The target was an FCP1 homology domain-containing protein from the Microgenomates group. Its binding site was a surface of loops and short helical stretches, where charged and polar side chains lay beside exposed backbone and a few hydrophobic patches. Nothing here was measured: both the structures and the effects on binding were computed.

Target sequence: MAKNIQLKLISDFNGVIFDMGAGALRADLVELYQKIADHHEIFLFTEGTNYQLANVYETVTELFDKVYESTDIGYLKNDPEAYRWIASDLNVQTGDLVFVDDSIERVEAAKMAGAQVFHVTSIDALKEFLEHLFIENSDEKSE

Starting 81-residue minibinder: MEEEVVKVLSKKLSDEELKIILEMFKKLVDMLLKQGLLEEGMKFKDLTEEQKKIFRDFFFENIGGSYEAAEELVKEMEAVQ

This is the structural model for those sequences.
Amino acid sequence: MAKNIQLKLISDFNGVIFDMGAGALRADLVELYQKIADHHEIFLFTEGTNYQLANVYETVTELFDKVYESTDIGYLKNDPEAYRWIASDLNVQTGDLVFVDDSIERVEAAKMAGAQVFHVTSIDALKEFLEHLFIENSDEKSE
Amino acid sequence: MEEEVVKVLSKKLSDEELKIILEMFKKLVDMLLKQGLLEEGMKFKDLTEEQKKIFRDFFFENIGGSYEAAEELVKEMEAVQ
């Protein structure tokens, strides 16, 4: 209960919020992330810079509270230490992180570090997961 | 390894895109060397499967497309004479 109020969303870029085929952010996911951001800090964790190349940099930096880059923190996304480092930087426990990514190897690394995880194989399933965890639980608690 | 990246990607990317990718590639290589995940002087053909996955993921994240396309880039770099 209390942990859900304190949860931090850690999102992947490519294949999650960024539609590689369209070369654009997924508008429905941007809208959901904005709604989540009303009550929760949200973060991007990437191994690359193509979000800058896709000319969406301003939107990304306005949407997310911080962007973590593997080469800056010194850990790849398949290393459980990356998620321990991020939790430490945010002054939370790894169990307070919710990591969403389309790569099973990265999801398993985050899970090993103690994060809550979602392996993204469907954007609709991701939206349902996030709404339940970040939106519906908040509403239940307030009343 | 930079030489192989330039030979393959200069045929596919603009000079501006290539410059950005090479700057990030150098940062990745430096990080891997410090962590002992790569050795000085290695070429793409010398990499283990685990090491090649790191570079496949790098090309996917920084160029885009598909994991298949990124894996093909690594194969092309392995083939550079």

The binder engaged this site through its second and third helices. From the second, Ile20, Met24 and Met31 rested on the target's Leu53, Thr49 and Leu76, respectively, while Lys27 paired with the target's Asp72. From the third, Lys53 and Glu61 formed salt bridges with the target's Glu105 and Arg106. This design served as the current lead until a candidate displaced it.

The first candidate, E61K, lost heavily to the current lead on predicted affinity. Besides pairing with Arg106, the binder's Glu61 had hydrogen-bonded to the target's Asn14 and lain against its Glu47, near Asp12. With lysine, no reliable binding arrangement emerged. Despite the neighboring acids, a long cation probably fitted badly beside Arg106.

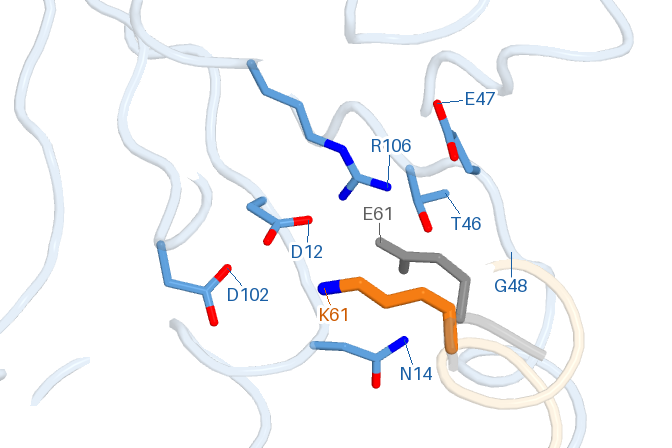
The E61K edit near the target's Asn14, Glu47 and Arg106, with the old side chain gray, the new one orange and target residues blue. In every panel, a dashed line is a polar contact in that particular model; the discussion ignores those that don't recur across predictions.

When M24K was applied, predicted binding went up. Methionine had simply leaned on the target's Thr49, whereas lysine formed a salt bridge with its Glu69, suggesting that this spot rewarded a long side chain with a positive tip. Elsewhere, the binder's Met31 picked up the target's Tyr75, and the backbone of its Glu61 traded a hydrogen bond with Asn14 for one with Asn50. This candidate became the current lead.

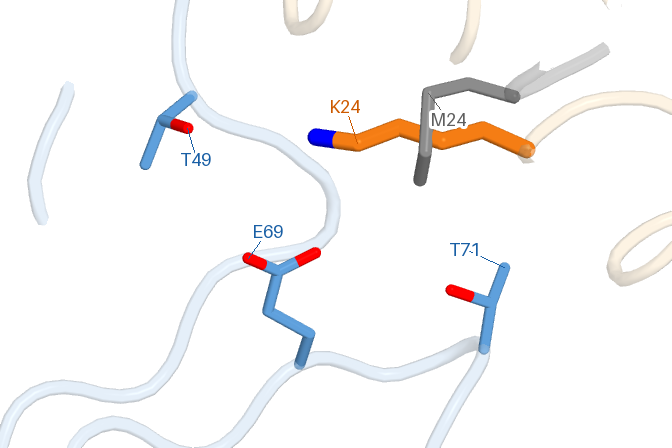
The M24K edit with the target's Thr49, Glu69 and Thr71.

Compared with the current lead, the binder carrying K53Y showed a loss of predicted affinity. The salt bridge to the target's Glu105 disappeared, and tyrosine found no lasting partner. The Glu61 backbone bond to the target's Asn50 went too. A neutral ring was apparently a poor substitute for a flexible cation, and lysine stayed.

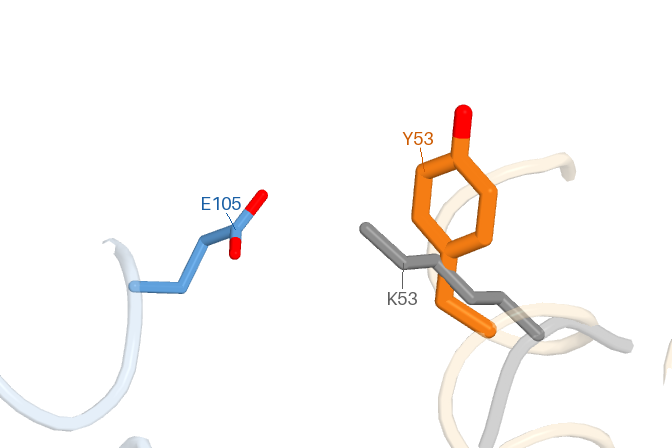
The K53Y edit with the target's Glu105.

Introducing E61Q lowered the computed affinity. Glutamine hydrogen-bonded to the target's Asn14 and touched Gly48, but gave up the Arg106 salt bridge, the Glu47 packing and the Asn50 backbone bond. Since the amide was nearly the same size as glutamate, the missing charge was a likely cause.

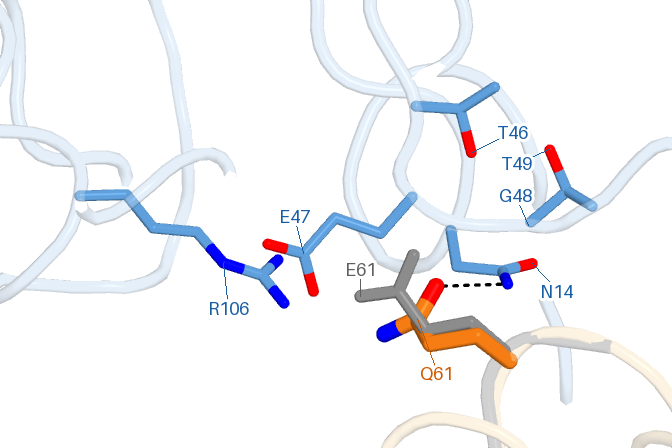
The E61Q edit with the target's Asn14, Gly48 and Arg106.

Relative to the current lead, E61D seemed to disfavor the modelled complex. Aspartate kept the Arg106 salt bridge, but sat close to the target's acidic Asp12 and Glu47, and its backbone bonded to Asn14 instead of Asn50. The binder's Lys27 also lost its pairing with Asp72. Keeping the charge was evidently not enough in this setting, so glutamate remained.

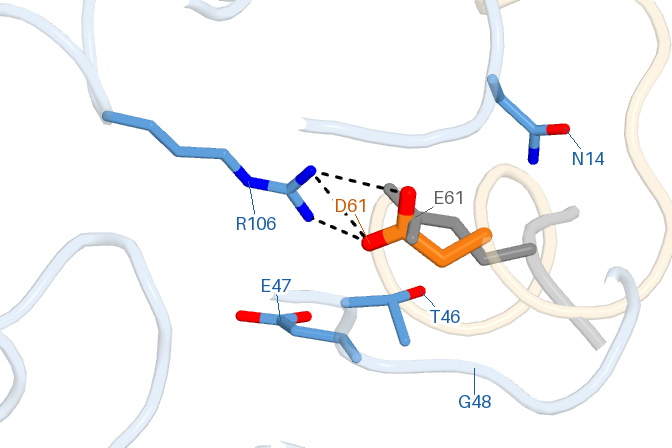
The E61D edit with the target's Asn14, Glu47 and Arg106.

The next candidate combined M31L with D57E and lost to the current lead on predicted affinity. Leucine held the target's Gly74 and Leu76 but no longer reached Tyr75. On the third helix, Asp57 had only grazed the target's Glu47 and Arg106, whereas the longer glutamate formed a salt bridge with that arginine. The new ion pair did not secure a net gain, though neither edit could be blamed individually.

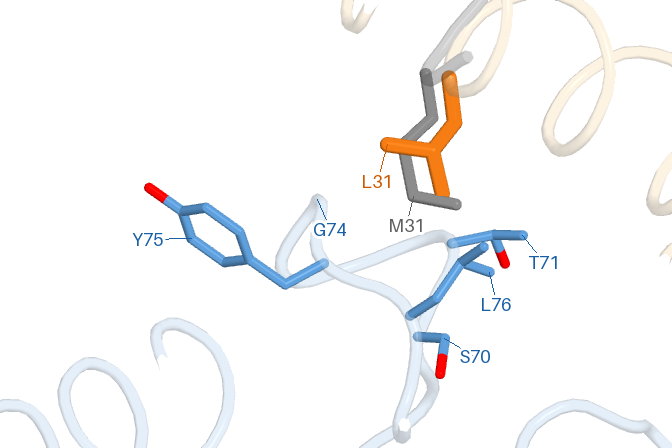
The M31L edit with the target's Gly74, Tyr75 and Leu76.

With N62S applied, computed binding rose. Asparagine had bonded to the backbone of the target's Glu47 and rested on Gly48. Serine instead hydrogen-bonded with Thr49 and made a backbone-to-backbone bond with Asn50. The binder's Ile20 and Ile21 also settled onto the target's Leu53, although Met31 left Tyr75. A small polar residue probably let the third helix nestle against this loop, and the candidate became the current lead.

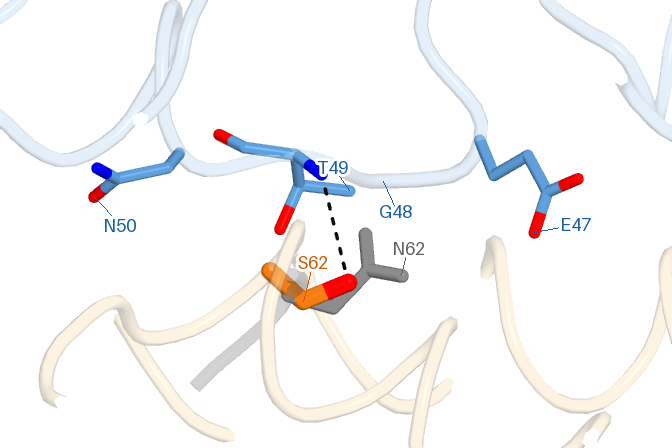
The N62S edit with the target's Glu47, Gly48, Thr49 and Asn50.

The binder carrying E61H showed a large loss of predicted affinity. In the current lead, Glu61 bonded to the target's Thr46 and to the backbones of Glu47, Thr49 and Asn50, besides pairing with Arg106. Histidine retained only packing against Glu47 and Arg106 and a hydrogen bond to the latter. The binder's Phe58 and Phe60 lost contacts too. A bulky, mostly neutral ring seemed unable to support the network.

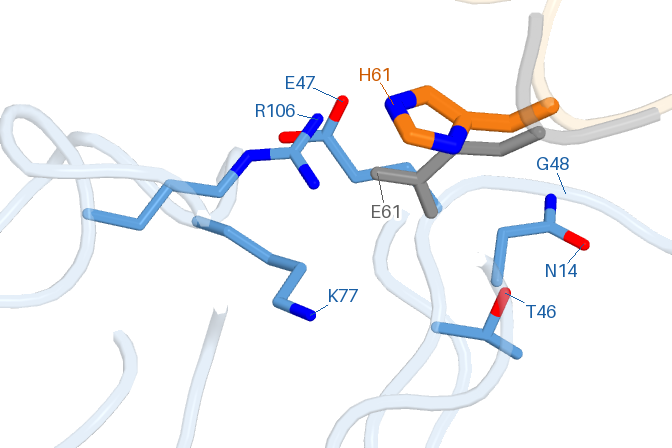
The E61H edit with the target's Thr46, Glu47 and Arg106.

Introducing E61V sharply lowered the predicted affinity. Valine made no persistent contact, and the binder shifted on the target, separating Lys53 from the target's Glu105 and Ile54 from its Leu76. This suggested that the acid, whose polar bonds valine could not reproduce, helped position the whole binder.

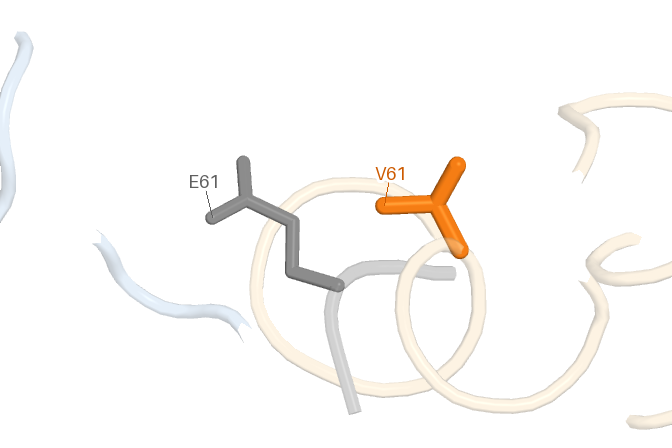
The E61V edit, with the old binder laid onto the new pose and no target residue near enough to draw.

Relative to the current lead, S62E strongly disfavored the computed complex. Serine had fitted against the target's Thr49 and Asn50, but glutamate yielded no dependable model of the interface. Crowding, or another negative charge near the target's Glu47, was a plausible cause.

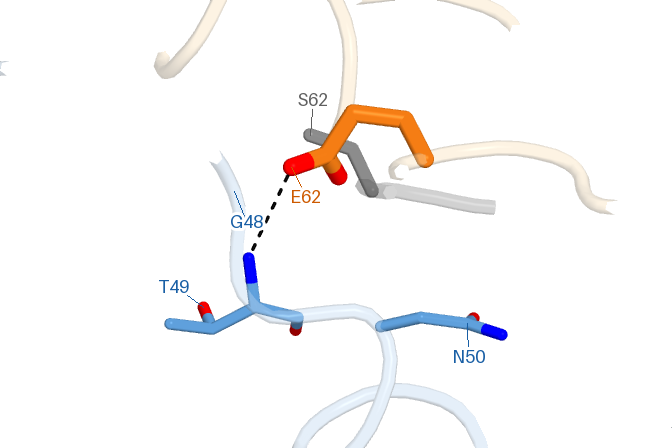
The S62E edit with the target's Gly48, Thr49 and Asn50.

A candidate pairing E17Q with I21V beat the current lead on predicted affinity. Both second-helix positions touched the target's Leu53 before and after. Nearby, the binder's Ile20 gained contact with Gln52, and its Lys24 with Thr71. Removing a charge beside a leucine and trimming a side chain may have eased the helix into place, but their contributions could not be separated. Both edits passed into the current lead.

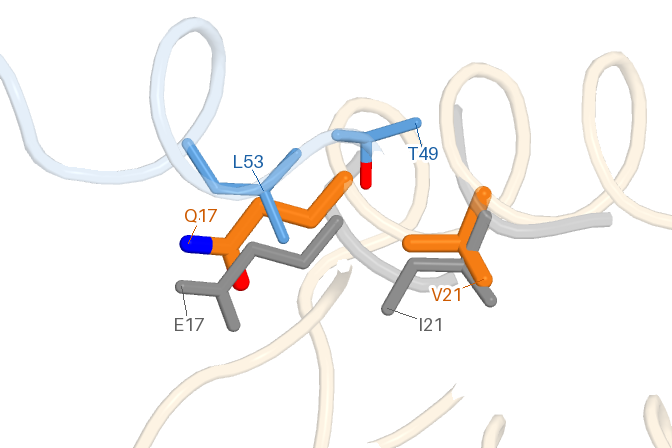
The E17Q and I21V edits with the target's Thr49 and Leu53.

When I20A and G65Y were applied together, predicted binding went down. Isoleucine had spanned the target's Thr49, Gln52 and Leu53, while alanine reached only Leu53, and the binder's Val21 lost its hold there. Position 65, in a binder loop, merely brushed the target's Met20 as either glycine or tyrosine. Lost packing was the likelier explanation, although replacing a loop glycine could also have had a cost.

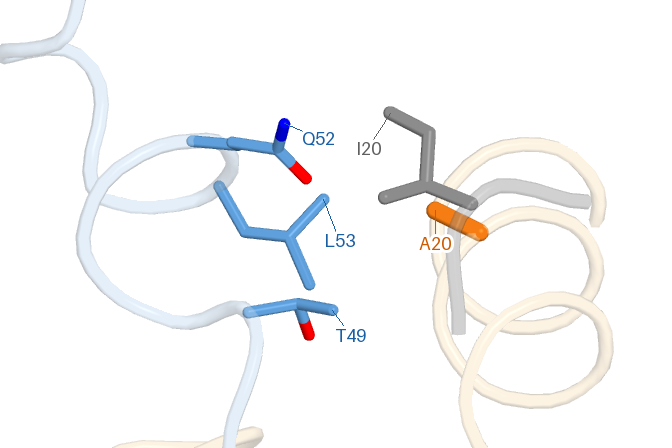
The I20A edit with the target's Thr49, Gln52 and Leu53.

The binder carrying Q35R showed essentially no change in computed affinity. Arginine kept glutamine's hydrogen bond to the backbone of the target's Gly74, adding packing on Tyr75 and a salt bridge with Asp79. The extra contacts did not explain the tie, and the edit was not carried forward.

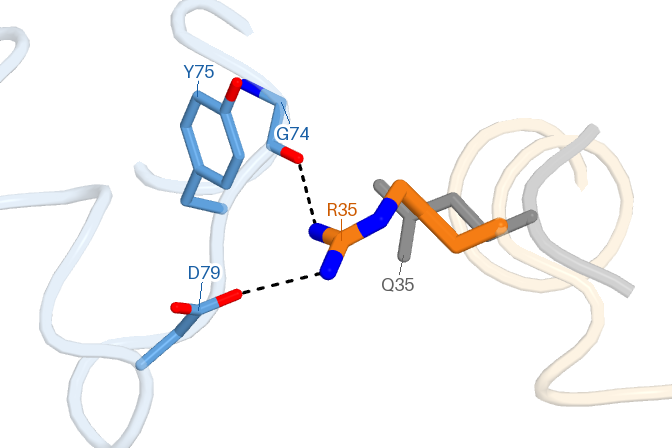
The Q35R edit with the target's Gly74, Tyr75 and Asp79.

Introducing I54V with I63K left the predicted affinity about the same. Valine still covered the target's Leu76, and position 63 remained at the fringe of its Asn50. The binder's Ser62 lost some packing on Thr49, but the pair seemed tolerated. The current lead stood.

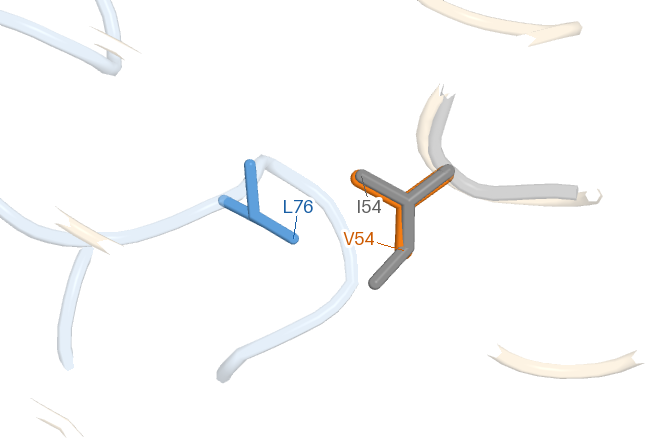
The I54V edit with the target's Leu76.

Together, K27Y and E61G strongly disfavored the modelled complex. No trustworthy binding arrangement was found. The edits removed both the lysine that lay on the target's Thr71 and paired with Asp72, and the acid facing Arg106. Earlier candidates made position 61 a suspect, but the cost of K27Y alone remained unknown.

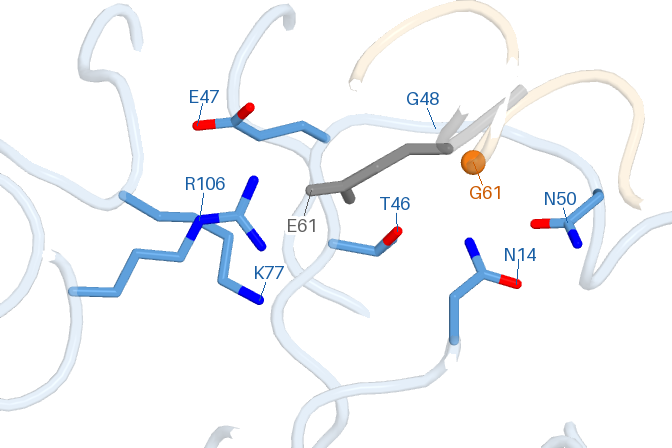
The E61G edit with the target's Thr46, Glu47 and Arg106.

The candidate with I20L and S62A fell far behind the current lead on predicted affinity. Leucine only skimmed the target's Thr49, abandoning Gln52 and Leu53. Alanine, lacking a hydroxyl, hovered by the same loop without any of serine's hydrogen bonds, and the binder's Val21 and Lys24 also lost packing. Side-chain shape and polarity may both have mattered, since even these conservative edits loosened the interface when combined.

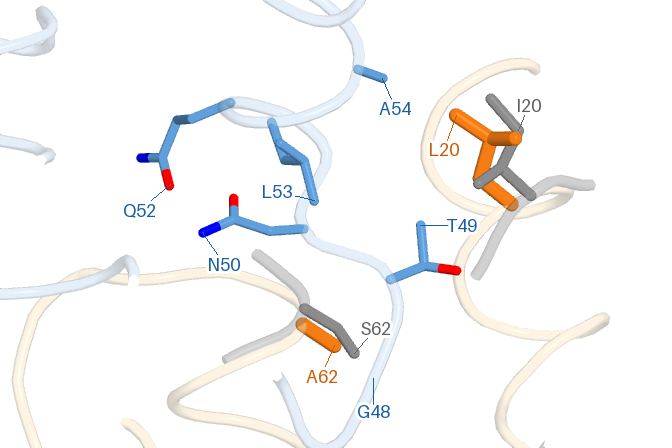
The I20L and S62A edits with the target's Thr49, Asn50, Gln52 and Leu53.

When E61D was applied to the current lead, predicted binding went up, and the edit was kept. Aspartate gave up the hydrogen bond to the target's Thr46 but preserved the Arg106 salt bridge and the backbone bonds with Glu47, Thr49 and Asn50. No added contact accounted for the gain. The same edit had lost before N62S, E17Q and I21V were present, so perhaps the neighboring serine now held the backbone where a shorter acid fitted.

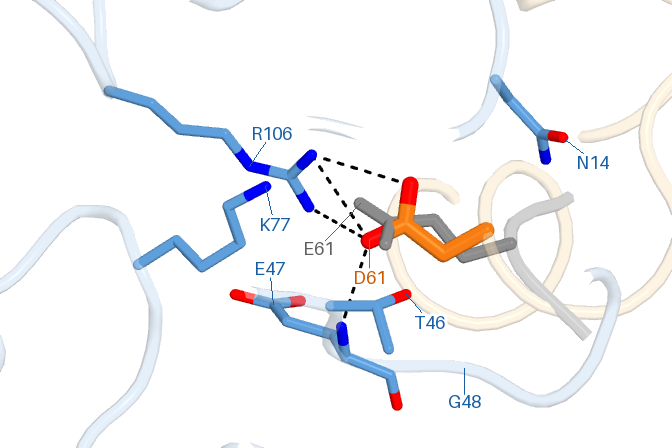
The E61D edit with the target's Thr46, Glu47 and Arg106.

That candidate was the best overall, carrying E17Q, I21V, M24K, E61D and N62S. It was predicted to bind far better than the starting design, with a confidently modelled interface.

Final sequence: MEEEVVKVLSKKLSDEQLKIVLEKFKKLVDMLLKQGLLEEGMKFKDLTEEQKKIFRDFFFDSIGGSYEAAEELVKEMEAVQ

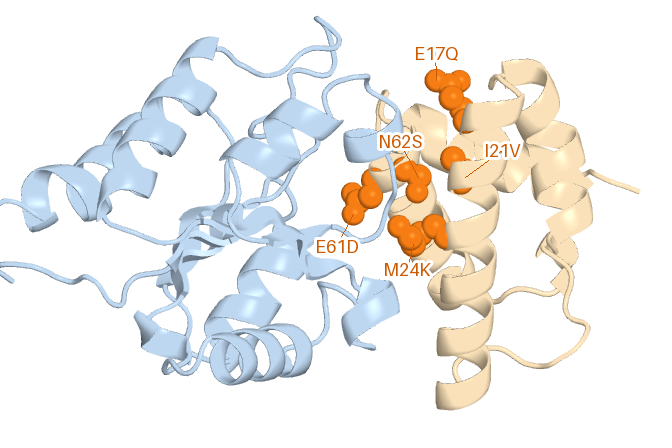
The whole final complex, with the target pale blue, the binder pale orange and side chains that differ from the start shown as orange spheres.

For this target, the predictions favored an acid at binder position 61, facing the target's Arg106, followed by a small polar serine at 62 against the backbone of Thr49 and Asn50. Aspartate was preferred at 61 only once the surrounding edits were present. They also favored lysines at binder positions 24 and 53, opposite the target's Glu69 and Glu105, and every lead kept Lys27 opposite Asp72. The preferred packing placed the binder's Ile20, flanked by Gln17 and Val21, over the target's Leu53, and its Met31 and an isoleucine or valine at 54 over Leu76. The predictions argued against neutral or positive residues at 61, glutamate at 62 and tyrosine at 53, and, less certainly because the edits came in pairs, against replacing Ile20 or removing the Ser62 hydroxyl. An extra salt bridge alone was no guarantee of tighter predicted binding.